An aspartate pinned between two binder arginines was the most distinctive residue of the site on this target, a PemK/MazF family toxin from a type II toxin-antitoxin system. It sat on a helix, beside a hydrophobic patch at the toxin's C terminus. All structures and binding outcomes here were computed, and none came from an assay.

Target: GRIVNVNYGENVGFEKNLTRPSIIVSVDSSNQSSGNVLVIPMTKKTNKAKGSRPFRLLKSQYLLLKSNYTGLAFDSVVQCEDIRSVSKARLGDLLDTVTEEDMKEIDKRLSYIIGL

Starting minibinder, 92 residues: SENLSPEEAADLDDALIIKILIMMPTAVLDQPGMLPSEYGSPEQVDKMVRKQGRKLRERIGGNYSDATLRSIARNGIILVARLLRRKAEAEQ

Predicted complex (target, then binder):
Amino acid sequence: GRIVNVNYGENVGFEKNLTRPSIIVSVDSSNQSSGNVLVIPMTKKTNKAKGSRPFRLLKSQYLLLKSNYTGLAFDSVVQCEDIRSVSKARLGDLLDTVTEEDMKEIDKRLSYIIGL
Amino acid sequence: SENLSPEEAADLDDALIIKILIMMPTAVLDQPGMLPSEYGSPEQVDKMVRKQGRKLRERIGGNYSDATLRSIARNGIILVARLLRRKAEAEQ
Repeated sequence: GRIVNVNYGENVGFEKNLTRPSIIVSVDSSNQSSGNVLVIPMTKKTNKAKGSRPFRLLKSQYLLLKSNYTGLAFDSVVQCEDIRSVSKARLGDLLDTVTEEDMKEIDKRLSYIIGL
Repeated sequence: SENLSPEEAADLDDALIIKILIMMPTAVLDQPGMLPSEYGSPEQVDKMVRKQGRKLRERIGGNYSDATLRSIARNGIILVARLLRRKAEAEQ
């Protein structure tokens, strides 16, 4: 599970504010063809506590703490319900790598999403 | 889908496609922990990937190349195999 910047904008480099840290969750590294990767976008923890409401995680979500990840600027919520396929061309800088323990928890949320 | 931009609607369609793709291979991956390399020859794996790519095209239309759909299908099969393995290990 590498954590990379991913450009979700219509044109690469056109809309910089659409770049979000995301987790690569499946890629066939033995395939030489240019292709797609499965990614899960993340959002800042503070985006989940707007207004007077306390912070809450949906059952499909998991919190990564920046104290465990030097490549993250913020505590970040992994939104497994937003899993998607993106072109490798949209991948930017490598920020960090998800720990095995956190990846197990993310996999539990993915299993929930797909009904396993 | 209310209040979604065309880009957000396209991303939602991709998320739905991924969920469908991931759910479709479960009958092919009915043995927990089985990886794509365990289906026999590389040709048999490629045949399965092409089959899943065709099913994906039937559901989402012709906006994606065959190579892209095969990439999505292969990644989905790999992900489902990992998730089934973790589920089997957790239930021991």

That aspartate, target D107, formed salt bridges with R82 and R86 on the binder's third helix, while the binder's first helix added hydrophobic packing. Each round mutated the best binder so far, called the reference, which was initially the starting design.

## Round 1: positions 14, 75 and 86

Changing D to E at position 14, N to R at position 75 and R to H at position 86 seemed to hurt predicted binding badly. No reliable pose emerged. Binder N75 had nestled against target S26, V27 and L38, where arginine may have been too bulky, and histidine probably could not keep the salt bridges of binder R86. Binder D14 had only grazed the target, but no mutation could be blamed individually.

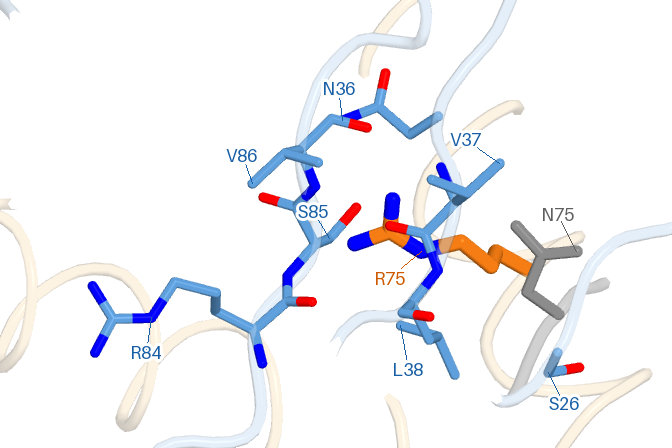
N to R at position 75, overlaid on the earlier pose near target S26, N36 and L38, with the old side chain gray, the new orange and target residues blue. Dashes in these pictures mark polar contacts in a single prediction; a bond that most other predictions lack is treated as absent in the text.

## Round 2: position 75

Following N to A at position 75, predicted binding was essentially unaltered. Alanine gave up the hydrogen bonds to the backbone of target D28 and N36, but kept a main-chain bond to target S26 and still leaned on L38. The amide thus looked dispensable. The reference stayed.

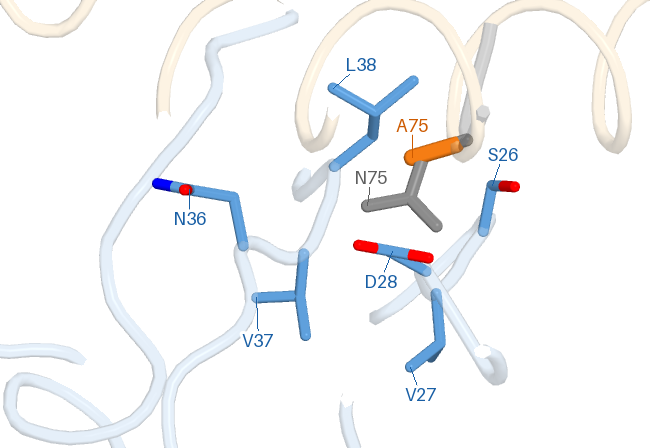
N to A at position 75, near target S26, D28, N36 and L38.

## Round 3: position 86

After R to Y at position 86, the binder was predicted to bind more loosely. The arginine had lain along target K104 and paired with E100 and D107. The variant could not be placed confidently, but a neutral ring cannot form those salt bridges.

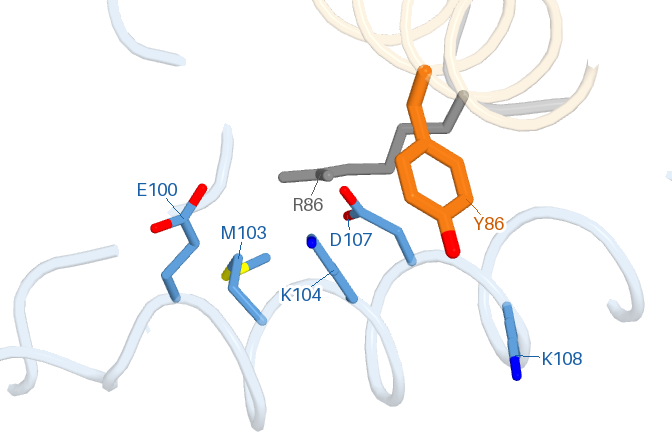
R to Y at position 86, near target E100, K104 and D107.

## Round 4: positions 15, 19 and 83

Against the reference, A to S at position 15, K to E at position 19 and L to Q at position 83 gave a large predicted loss. Binder A15 and K19 had been peripheral, whereas L83 had nested against target D107, L110, I114 and L116. With no dependable structure, a polar amide in that mostly greasy patch was only the likeliest cause.

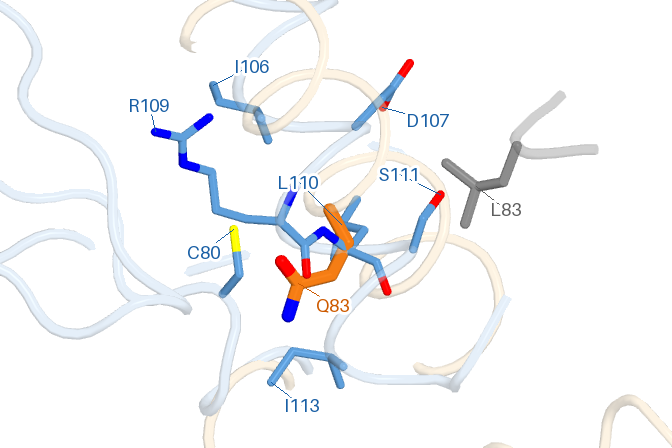
L to Q at position 83, overlaid on the earlier pose near target D107, L110 and S111.

## Round 5: position 86

Changing R to Q at position 86 appeared to hurt modelled binding. The pose was again uncertain. Glutamine can donate hydrogen bonds but is shorter than arginine and, like tyrosine, uncharged, which suggested that target E100 and D107 favored a positive partner.

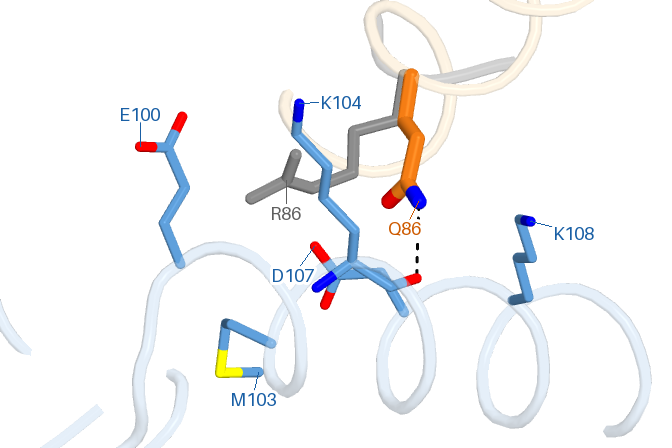
R to Q at position 86, near target E100, K104 and D107.

## Round 6: positions 11, 22 and 82

Following D to A at position 11, I to M at position 22 and R to A at position 82, predicted binding fell sharply. Binder D11 had lacked a steady partner, and I22 had rested on target I114. Binder R82 had held both target D107 and the backbone of V25, so its truncation was a plausible cause, though no trustworthy pose was available to check.

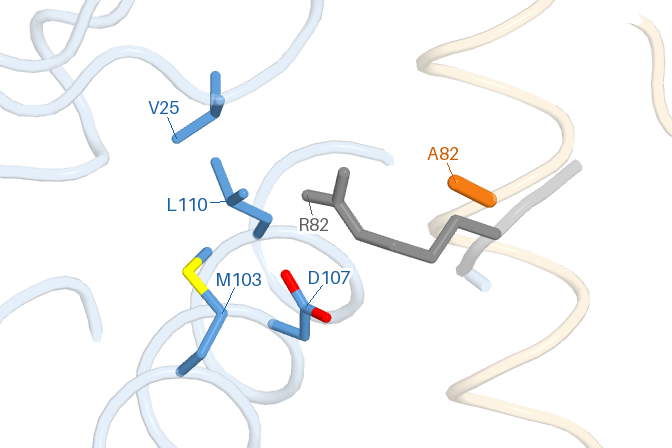
R to A at position 82, overlaid on the earlier pose near target V25 and D107.

## Round 7: positions 22, 25 and 75

After I to T at position 22, P to R at position 25 and N to A at position 75, the binder was predicted to bind far more tightly. On the binder's first helix, P25 had made no steady contact, but R25 hydrogen-bonded to the backbone of target I114 and lay against L116. Binder T22 only brushed target I114, and binder A75 retained just its packing with target L38.

The pose shifted too: binder D11 met target R90, binder D14 approached the like-charged target D82, and binder R74 lost its salt bridge to target D28. Since A75 alone had changed little, the new arginine or the removal of a helical proline may have helped, but neither was isolated. This design became the reference.

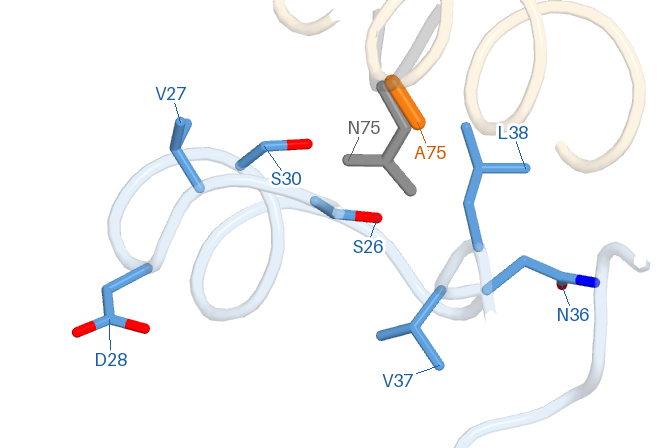
N to A at position 75, near target V27, D28, N36 and L38.

## Round 8: positions 13, 72 and 86

Relative to the new reference, D to Q at position 13, I to Q at position 72 and R to E at position 86 produced a large predicted loss. No convincing complex formed. Glutamate at 86 would face target E100 and D107, presumably turning attraction into repulsion. Replacing binder I72, which had touched target S85, may have added to the cost.

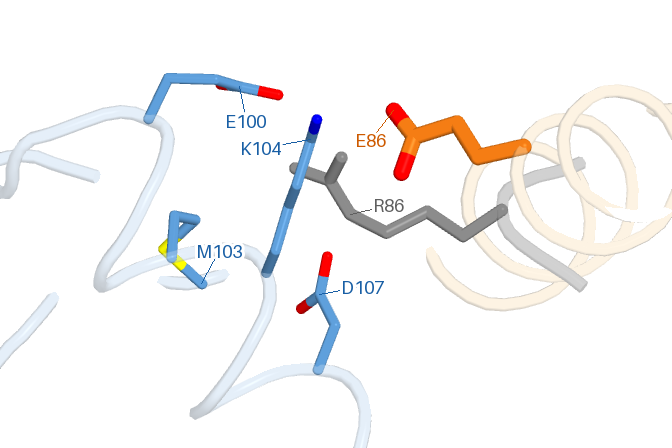
R to E at position 86, overlaid on the earlier pose near target E100 and D107.

## Round 9: positions 10, 18 and 82

Changing A to Q at position 10, I to L at position 18 and R to F at position 82 seemed to hurt computed binding severely. The pose was unresolved, but phenylalanine could reproduce neither of the arginine's polar links to target V25 and D107. Binder I18 had packed against target I113, so its altered branching might also have mattered.

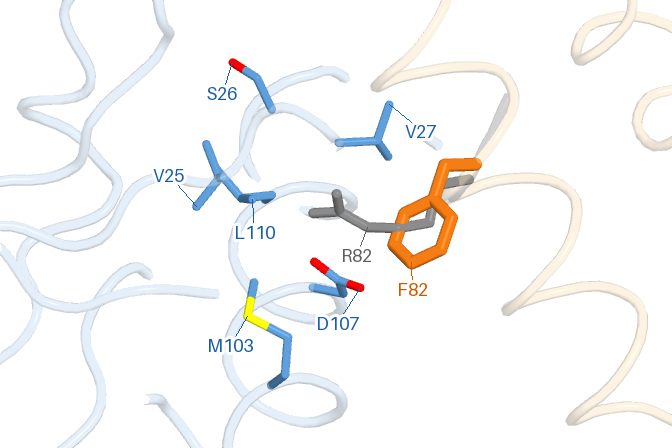
R to F at position 82, overlaid on the earlier pose near target V25, M103 and D107.

## Round 10: positions 11, 75 and 83

Following D to S at position 11, A to L at position 75 and L to I at position 83, predicted binding was about the same. Binder S11 lost the salt bridge to target R90, while binder L75 spread across target S26 to D28 and N36 to L38. Binder I83 stayed in the hydrophobic patch, trading target I114 for S111. Gains and losses may have cancelled, and the mutations were not kept.

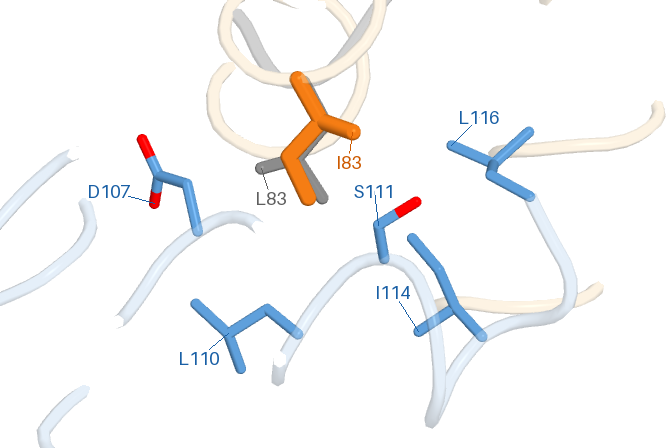
L to I at position 83, near target L110, S111, I114 and L116.

## Round 11: positions 8, 12 and 25

After E to M at position 8, L to Y at position 12 and R to H at position 25, the binder was expected to bind more loosely. Both loop positions remained marginal contacts. Binder H25 still touched target L116 but lost the hydrogen bond to I114, and binder L83 also slipped off that target residue. This hinted that the arginine's reach mattered.

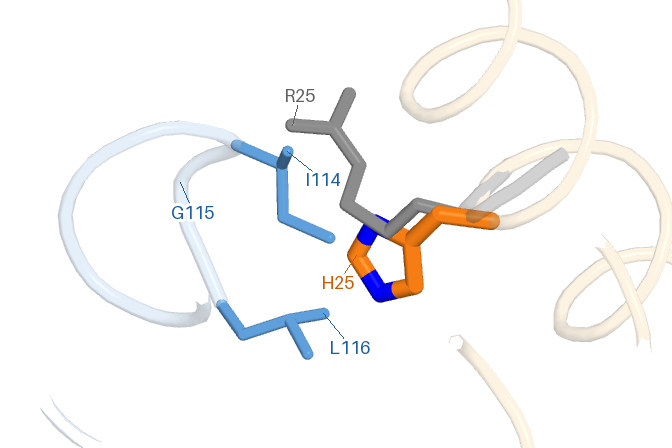
R to H at position 25, near target I114, G115 and L116.

## Round 12: position 7

Compared with the reference, E to I at position 7 was a wash in predicted binding. This loop position, previously without a steady partner, now met target E10 and R90, but binder D11 stopped packing against R90. One contact apparently replaced another, and the reference stood.

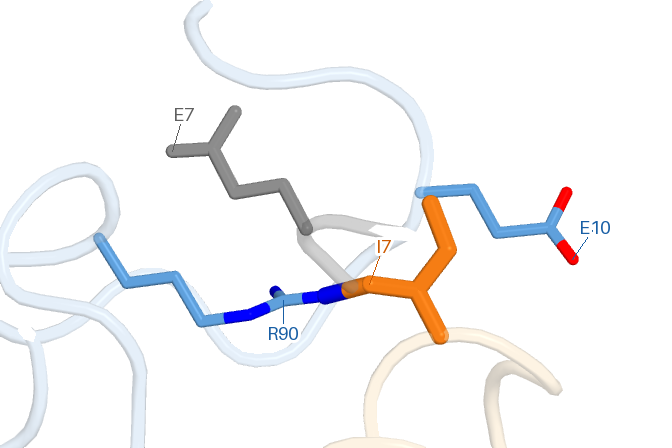
E to I at position 7, near target E10 and R90, with the old binder overlaid on the new pose.

## Round 13: positions 7, 13 and 82

Changing E to D at position 7, D to E at position 13 and R to L at position 82 appeared to hurt predicted binding greatly. There was no reliable structure to inspect. The loop swaps were conservative and peripheral, so suspicion fell on leucine, which could neither pair with target D107 nor bond to the V25 backbone.

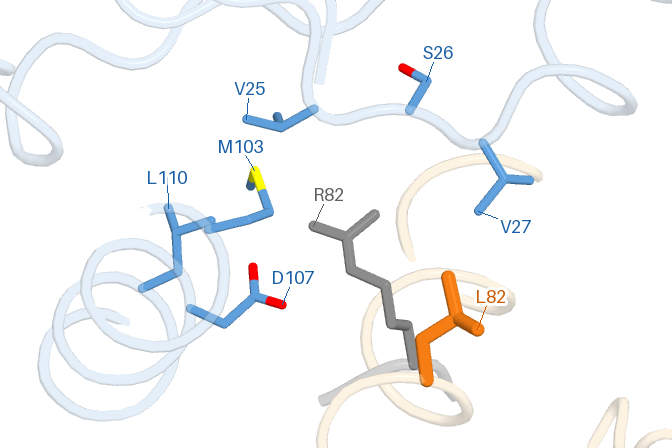
R to L at position 82, overlaid on the earlier pose near target V25, D107 and L110.

## Round 14: position 24

Following M to L at position 24, predicted binding was enhanced. Neither side chain on the binder's first helix steadily touched the target, and binder I72 actually lost its packing against target S85. The contacts did not explain the gain. L24 was carried into the reference.

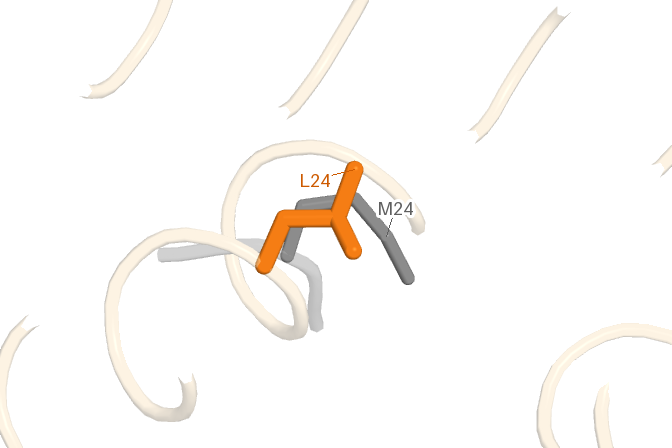
M to L at position 24, with no target residue close enough to draw.

## Round 15: position 1

After S to L at position 1, the binder was predicted to hold more loosely. A faint contact with target V12 vanished. Farther along, binder L12 lost its main-chain hydrogen bond with target S85, and binder I17 left target L38, suggesting an indirect disturbance of the loop and first helix.

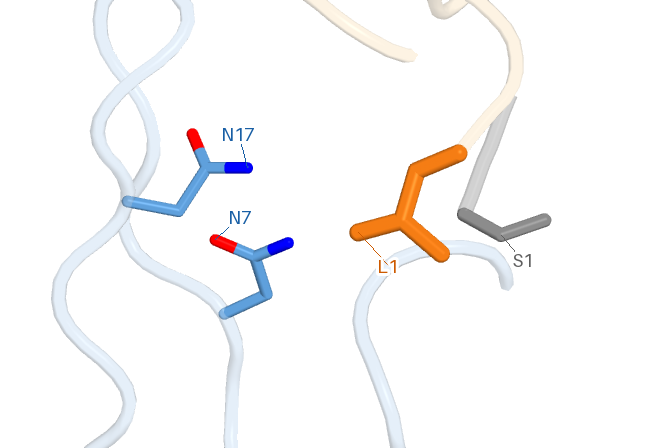
S to L at position 1, near target N7 and N17, with the old binder overlaid on the new pose.

## Round 16: position 1

Set against the reference, S to D at position 1 came out about even in predicted binding. It too lost the touch on target V12, so that contact probably did not explain the leucine result. Binder P6 gained contacts with target S87 and A89, and binder A10 with target N36, without evident benefit. The mutation was not kept.

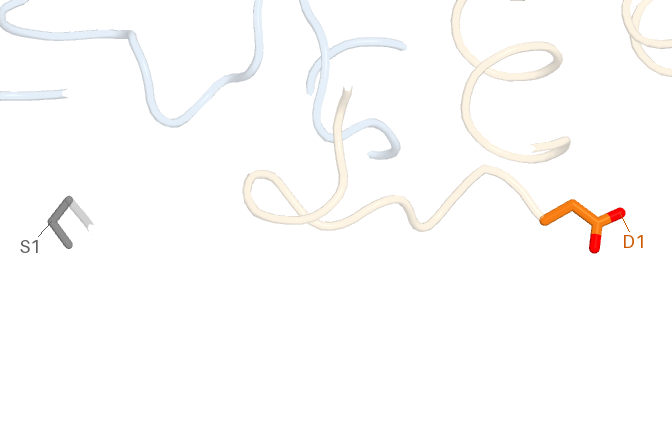
S to D at position 1, with the old binder overlaid on the new pose and no target residue close enough to draw.

## The design and its site

The best design came from round 14 and was predicted to bind far better than the start. It carried I to T at position 22, M to L at position 24, P to R at position 25 and N to A at position 75.

Final sequence: SENLSPEEAADLDDALIIKILTMLRTAVLDQPGMLPSEYGSPEQVDKMVRKQGRKLRERIGGNYSDATLRSIARAGIILVARLLRRKAEAEQ

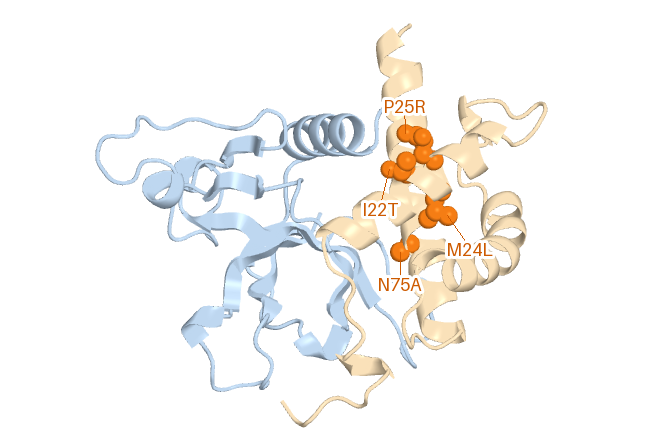
The final complex, with the target pale blue, the binder pale orange and side chains that differ from the start as orange spheres.

The predictions favored arginines at binder positions 82 and 86, facing target D107 and, for 86, also E100. The evidence was cleanest at 86, where single mutations hurt, while 82 was only replaced alongside other positions. They also favored an aliphatic side chain at binder 83 against target L110 and L116, and apparently a long hydrogen-bond donor at binder 25 to reach the backbone of target I114.

Leucine was preferred to methionine at binder 24. Binder 75, over target L38, accepted alanine or asparagine, and leucine in combination, while binder L12 and I17 held the target strand around S85. The changes to avoid were neutral or acidic residues opposite the target's acidic helix, leucine at the binder's N terminus and, less certainly, a polar residue at binder 83 or arginine at 75.